Swaps in a minibinder against IdeR

The target is the iron-dependent repressor and activator IdeR from Mycobacterium.

Target sequence: MGPEPGADDANLVRLTELPAGSPVAVVVRQLTEHVQGDIDLITRLKDAGVVPNARVTVETTPGGGVTIVIPGHENVTLPHEMAHAVKVEKV

Starting binder sequence: MSERFYERTRKNLERLRRRLEKMKRSGKISPKEGDRLLKMVTAAELYLLWIFNGEFEAESPEEQARIKRKTLRRMLRLIRALERFLAKQ

Folding the sequences together gives this model.
């Protein structure tokens, strides 16, 4: 998918909705309005590399944790409520 | 929103960050106060990024525009608060 406006919303899923078990390559596309008022949550997303149009690899565990896998760096695990606020596009 | 506004705002936020980092290192503000203010800079940088490079989950273009305007107001309030703090120093 290109960076053009109108990326197909039907292809967007929440980070928490990705299948468990295997790492999935995704592109960060949307953020919910509700997290905008929480400076701590939005800055933690930046620390995890979850910014607009970033390509990241994500691993979802059966327990609901969402781990961002960055080659050469330590993995970052997001709480469910943060991960739920982010929609991504599978690559 | 214009690319000029984006670049001016991004540069202003970089200036605010550098000034706060210097004040924290020199002890003019406590580490706790410095960290709080730097988090406000980071939040403003992210608001700017999501407004210009991202999308918010929305059911219509009108809702998208409303959310972006609300986010812009949040960013500007943070910037004004940071500038007021620094003006007192």
């Amino acid at each position: 998918m290109g960076p053009e406006p109108g990326a197909d919303d039907a292809n967007l899923v929440r980070l928490t909705e990705l299948p468990a078990g295997s790492p999935v390559a995704v592109v960060v596309r949307q953020l919910t309005e509700h997290v905008q008022g929480d400076i701590d949550l939005i800055t933690r997303l930046k620390d995890a590399g979850v910014v607009p149009n970033a390509r990241v690899t994500v691993e979802t565990t059966p327990g609901g944790g969402v781990t961002i896998v960055i080659p050469g760096h330590e993995n970052v695990t997001l709480p469910h409520e943060m991960a739920h606020a982010v929609k991504v596009e599978k690559v | 929103m214009s690319e000029r506004f984006y670049e001016r705002t991004r540069k202003n936020l970089e200036r605010l960050r550098r000034r706060l980092e210097k004040m924290k290192r020199s002890g003019k503000i406590s580490p706790k106060e410095g960290d709080r203010l730097l988090k406000m800079v980071t939040a403003a940088e992210l608001y700017l990024l999501w407004i210009f490079n991202g999308e918010f989950e929305a059911e219509s273009p009108e809702e998208q525009a409303r959310i972006k305007r609300k986010t812009l107001r949040r960013m500007l309030r943070l910037i004004r608060a940071l500038e007021r703090f620094l003006a007192k120093q």

All structures and binding outcomes here are computed predictions, not measurements.

1. Would R66I+I67T help or hurt the interaction with the target? It is predicted to hurt. On the binder's third helix, Arg66 forms a salt bridge with target Glu33, and Ile67 rests against the same residue. Isoleucine cannot replace the charge, and the smaller threonine only grazes the target. The starting design remains the template, the best design so far and the basis of each new mutant.

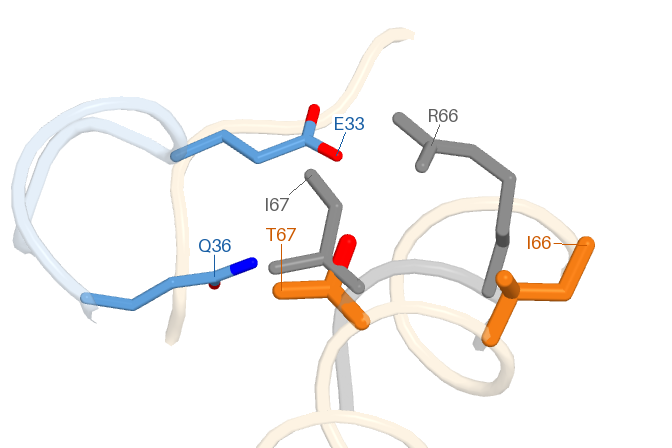
R66I and I67T near target Glu33 and Gln36, with old side chains gray, new ones orange and target residues blue. Only one of the repeated predictions is pictured each time, with dashes for its possible hydrogen bonds; some don't hold up in repeat predictions, and the text doesn't count them.

2. With F56Q+R66L, does the binder become less sticky toward the target? Yes, less sticky in the prediction. In the binder's loop, Phe56 lies against target Leu31 and Gln36, whereas glutamine offers only a hydrogen bond to Gln36. Leu66 gives up the bridge to target Glu33, and a new one from binder Arg74 apparently cannot cover the losses.

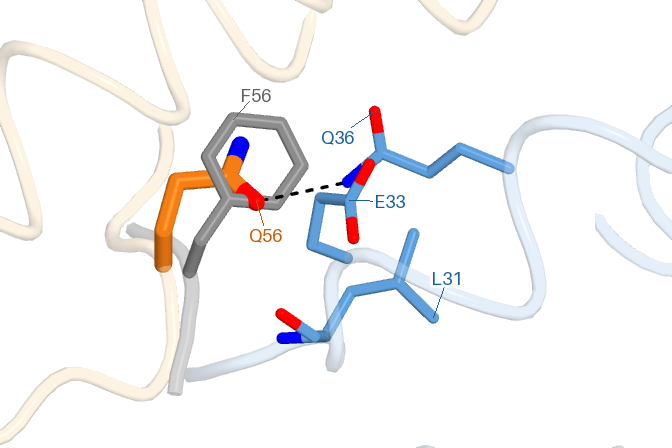
F56Q with target Leu31, Glu33 and Gln36.

3. Would I67D+K70R hurt the binder's grip? Yes, predicted binding weakens greatly. Arg70 preserves lysine's salt bridge to target Glu33, but Asp67 sets a negative charge beside that glutamate, and binder Arg66 loses its bridge. Repulsion in place of a nonpolar contact is a likely cause.

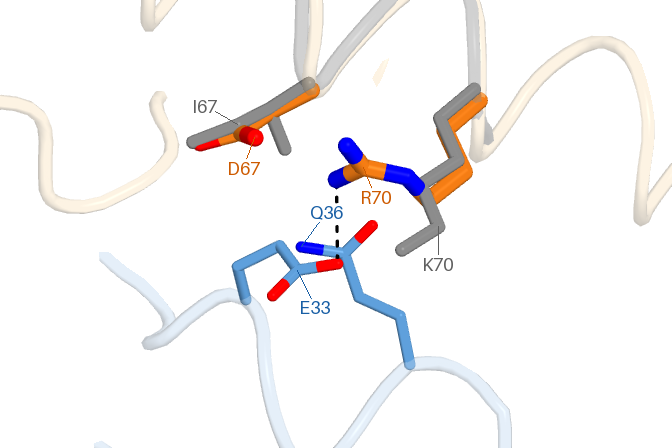
I67D and K70R with target Glu33 and Gln36.

4. Does I67V+T71H enhance binding? No, it reduces predicted binding. His71 keeps threonine's hydrogen bond to target Gln36 and adds packing, but the shorter Val67 scarcely reaches target Glu33. Binder Lys39 and Thr42 also lose their contacts, suggesting a shift in how the binder sits.

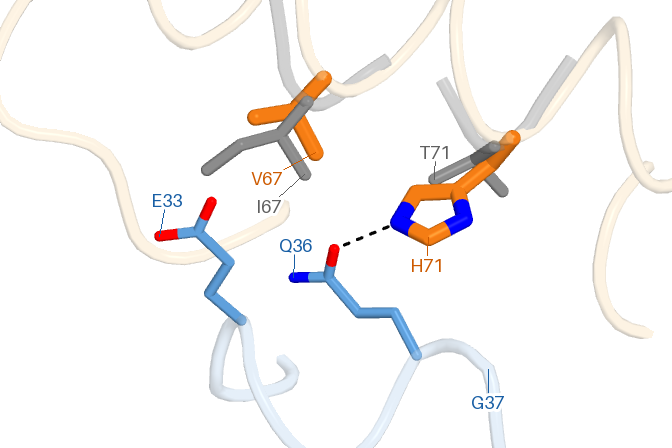
I67V and T71H with target Glu33, Gln36 and Gly37.

5. Does L49M+N53F affect how the binder binds? It doesn't appear to in the model. Met49 covers target Val51 and Pro52 as leucine does. Binder position 53 hydrogen-bonds to target Asn53 through the backbone, which may explain why phenylalanine is tolerated. Neither swap is kept.

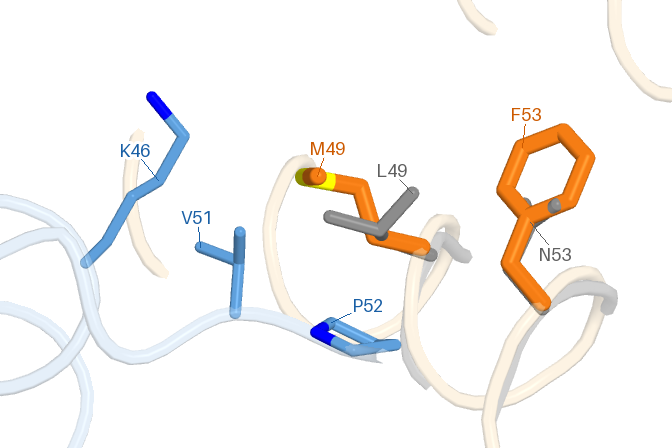
L49M and N53F with target Lys46, Val51 and Pro52.

6. If A43I+E45D went into the binder, would the complex be more or less stable? Less stable, by prediction. Ile43 touches target Ile39 as alanine does, while the shorter Asp45 loses a faint contact with target Lys46. Binder Lys39 and Thr42 lose packing, perhaps because the bulkier isoleucine holds the helices apart.

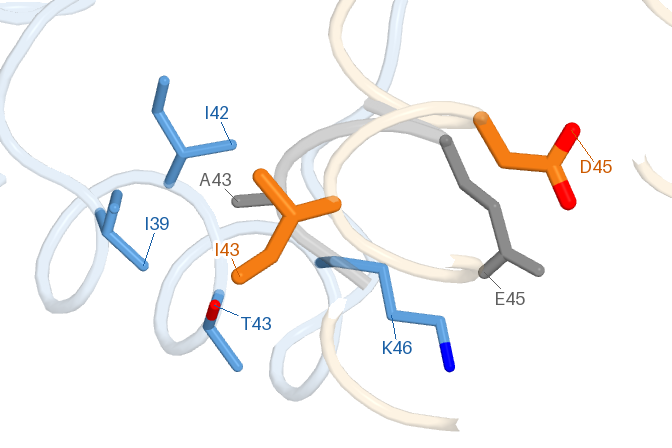
A43I and E45D with target Ile39, Thr43 and Lys46.

7. Would K39A+E57Y help or hurt the interaction? It is expected to hurt badly. Binder Lys39 pairs with target Asp40, and binder Glu57 with target Arg14 and Lys87. The mutant removes all these salt bridges, though Tyr57 retains the backbone hydrogen bond to target Leu31. The cost of each swap cannot be separated.

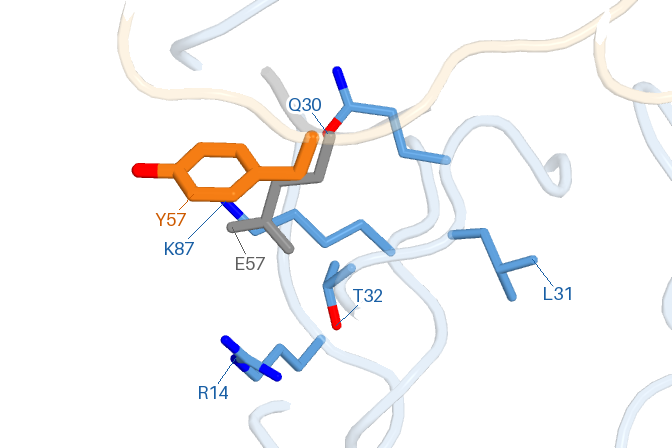
E57Y with target Arg14, Leu31, Thr32 and Lys87.

8. With F56L+E57D, does the binder become less sticky? Yes, it is modelled as far less sticky. Leu56 only brushes target Leu31 and Gln36, where phenylalanine sits snugly. Asp57 still pairs with target Lys87 but no longer with Arg14. Both swaps preserve chemical character, so size and reach seem to matter in this loop.

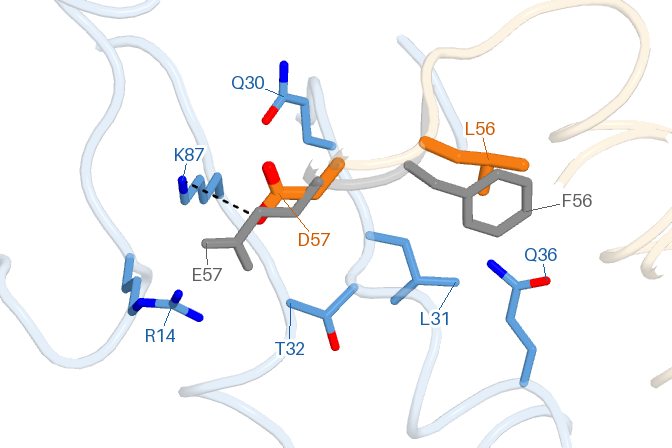
F56L and E57D with target Arg14, Leu31, Gln36 and Lys87.

9. Would E3Y+A65E hurt the binder's grip? No, predicted binding holds steady. Neither position has a lasting target contact before or after. Binder Glu45 gains a salt bridge to target Lys46 without evident benefit, and the template stays.

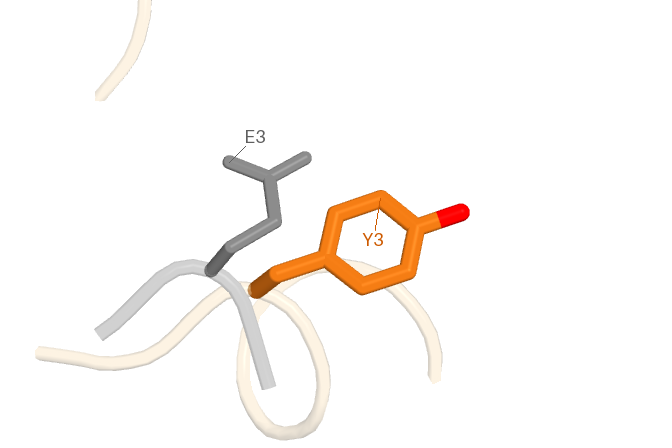
E3Y, with no target residue near enough to draw.

10. Does F56Q+E57M enhance binding? No, it sharply reduces computed binding. Gln56 trades aromatic packing for hydrogen bonds to target Gln30 and Gln36. Met57 still lies against the target but lacks glutamate's bridges to Arg14 and Lys87 and its backbone bond to Leu31. The new contacts seem poor substitutes.

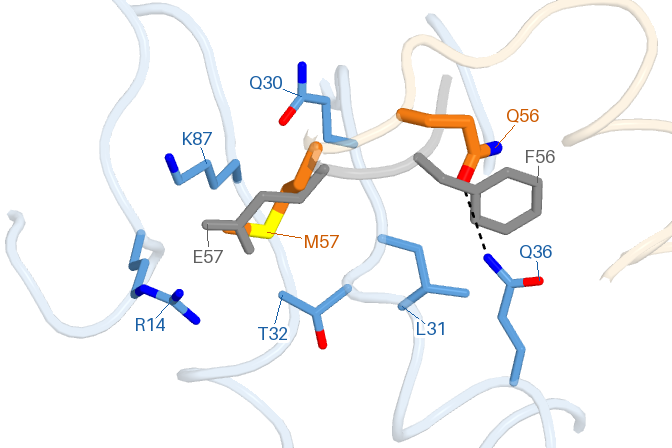
F56Q and E57M with target Arg14, Gln30, Gln36 and Lys87.

11. Does K39S+R66S affect binding? It seems to: predicted binding weakens. The short, neutral serines give up the salt bridges to target Asp40 and Glu33, and Ser39 hardly meets target Ile39. Lost charge and lost reach may both contribute.

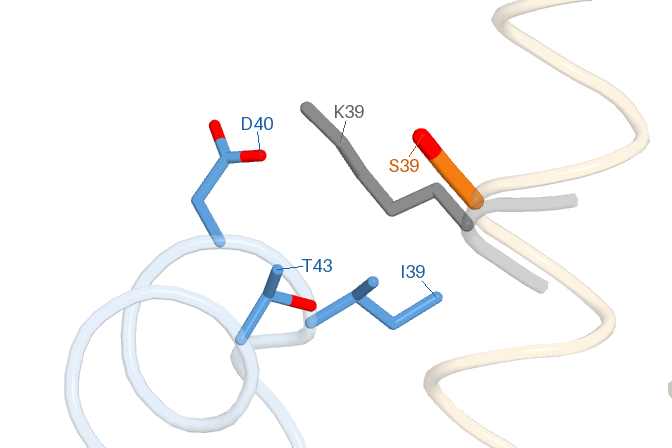
K39S with target Ile39, Asp40 and Thr43.

12. Would K39Y+R66P make the complex more or less stable? Less stable in the model. Tyr39 leans on target Ile39 and Thr43 but replaces the Asp40 salt bridge with a hydrogen bond. Pro66 drops the bridge to target Glu33 and may distort its helix. Binder Tyr47 also lets go of target Gln36.

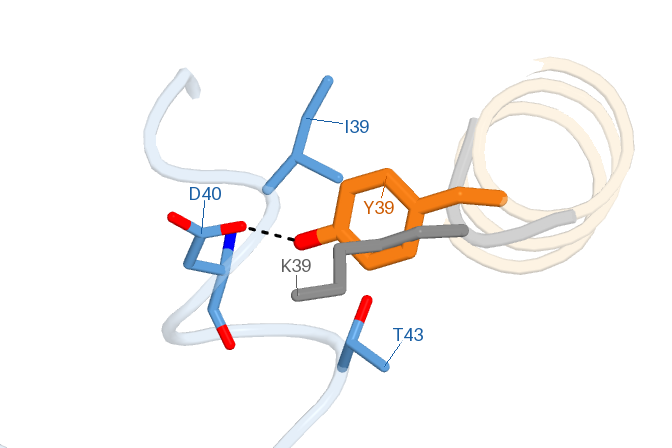
K39Y with target Ile39, Asp40 and Thr43.

13. Would S2D+A65E help or hurt the interaction? Neither, really, according to the prediction. Old and new side chains alike make no persistent target contact, which probably explains why the added charges matter little. The template is still the starting design.

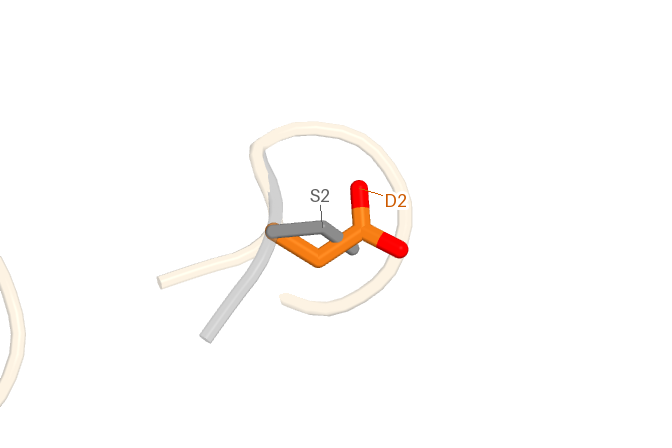
S2D, with no target residue near enough to draw.

14. With L46M+E55A, does the binder become less sticky? No, it is predicted to become stickier. Flexible Met46 keeps leucine's contacts with target Ile42 and Lys46 and reaches Leu45 instead of Thr43. Ala55 loses a hydrogen bond to target Gln30 but keeps the backbone bond to Leu31 and removes a negative charge near Asp9. Better fit, less repulsion or both could be responsible. This mutant becomes the template.

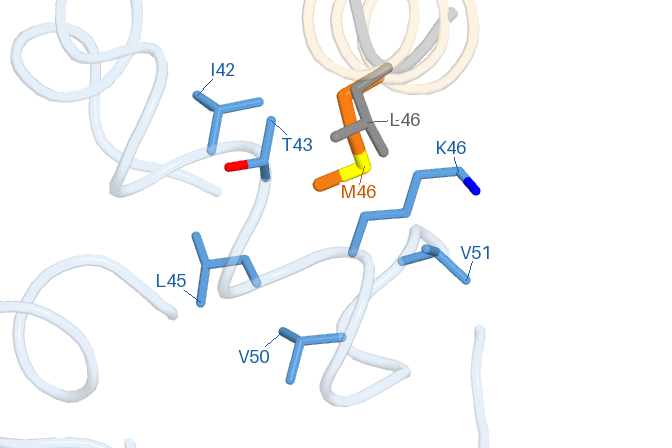
L46M with target Ile42, Thr43, Leu45 and Lys46.

15. Would W50L+N53S hurt the binder's grip? No, it is expected to improve it. Trp50 spreads over target Val28 through Leu31, Val51 and Pro52, while leucine touches Leu31, Gln36 and Pro52. Ser53 stays against target Pro52 but loses the backbone bond to target Asn53. Binder Met46 and Ala55 now meet Pro52 too, so smaller side chains may let the binder settle around it. Both swaps join the template.

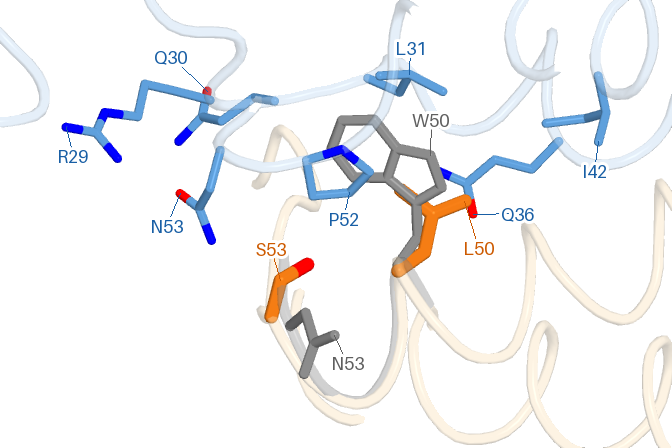
W50L and N53S with target Leu31, Gln36, Pro52 and Asn53.

16. Does A55R+I67L enhance binding? No, predicted binding falls steeply. Unlike alanine, Arg55 pairs with target Asp9, but it also approaches the like-charged Arg29. Binder positions 55 and 57 both lose their backbone bonds to target Leu31, suggesting a displaced loop. Leu67 touches target Glu33 as isoleucine does.

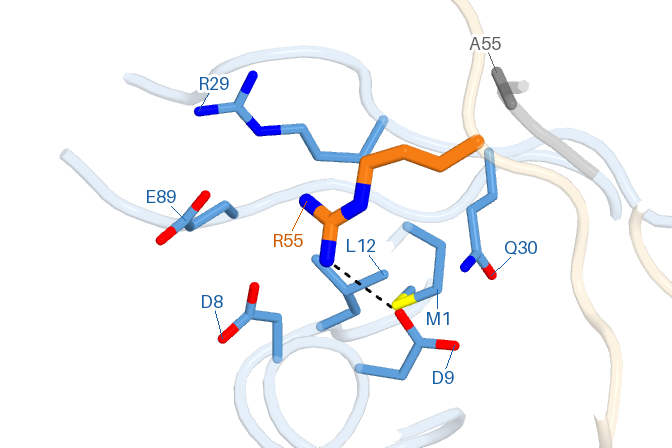
A55R with target Asp9, Arg29 and Gln30.

17. Does M46T+Y47W affect binding? It seems to: modelled binding weakens greatly. Met46 spans target Ile42, Lys46, Val51 and Pro52, but threonine reaches only Ile42. Trp47 keeps tyrosine's hydrogen bond to the target Gln36 backbone, yet its packing moves from Gln36 and Ile42 to Ile39. The pair probably leaves this largely nonpolar patch poorly filled.

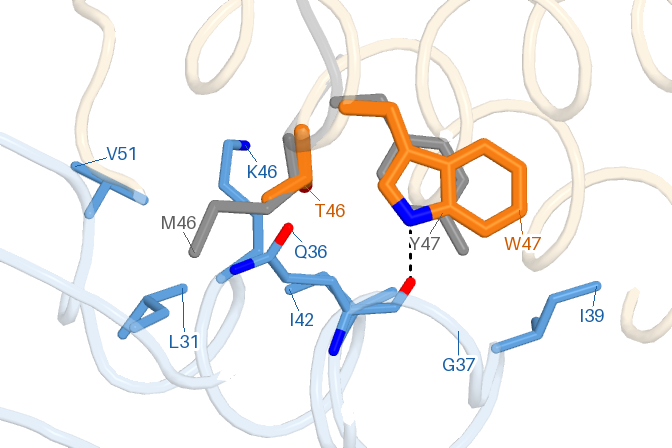
M46T and Y47W with target Gln36, Ile39, Ile42 and Lys46.

18. If S53T+I67L went into the binder, would the complex be more or less stable? About equally stable, by prediction. Thr53 and Leu67 maintain the contacts with target Pro52 and Glu33, respectively, and neither is kept. The tolerance of Leu67 here points to A55R as the likely problem in mutant 16.

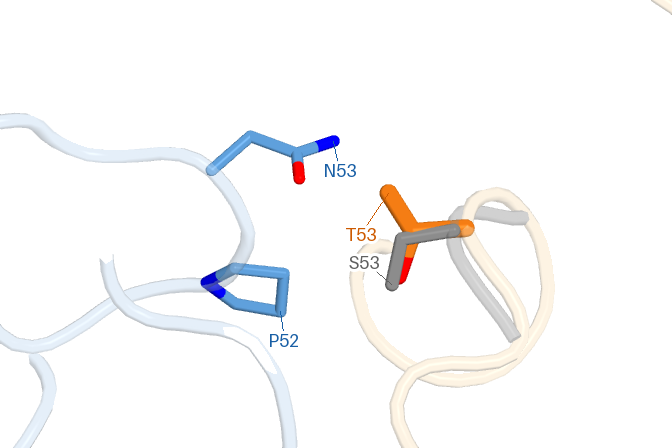
S53T with target Pro52 and Asn53.

The best design carries L46M+W50L+N53S+E55A and is predicted to bind far better than the start.

Final sequence: MSERFYERTRKNLERLRRRLEKMKRSGKISPKEGDRLLKMVTAAEMYLLLIFSGAFEAESPEEQARIKRKTLRRMLRLIRALERFLAKQ

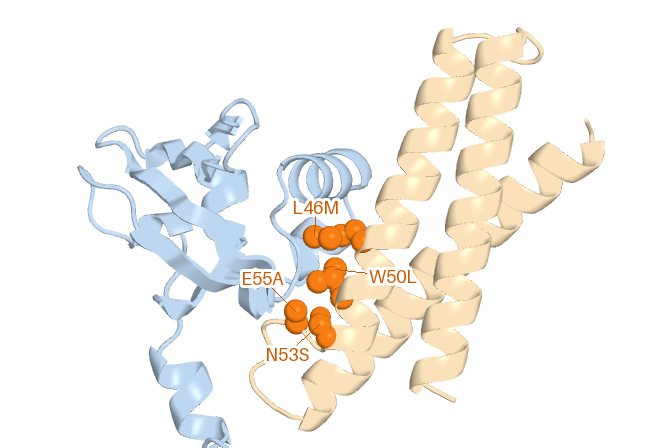
The final complex, with the target pale blue, the binder pale orange and side chains that differ from the start as orange spheres.

What does this target want from a binder? On the second helix, the predictions favor Met46, Tyr47, Leu49 and Leu50 covering the surface around target Leu31, Ile42, Val51 and Pro52. They also favor a small Ala43, serine or threonine at 53, and Lys39 opposite target Asp40. In the loop, they favor a small, neutral Ala55, an aromatic Phe56 and a Glu57 long enough to bridge target Arg14 and Lys87, with the backbone bonded to target Leu31. On the third helix, they favor isoleucine or leucine at 67, positive charge near target Glu33, and Thr71 bonded to target Gln36.

Because the swaps come in pairs, these individual preferences are inferences. The predictions argue against an acid at binder position 67, arginine at 55, shortening the side chains at 46, 56 or 57, and trading salt bridges for neutral contacts.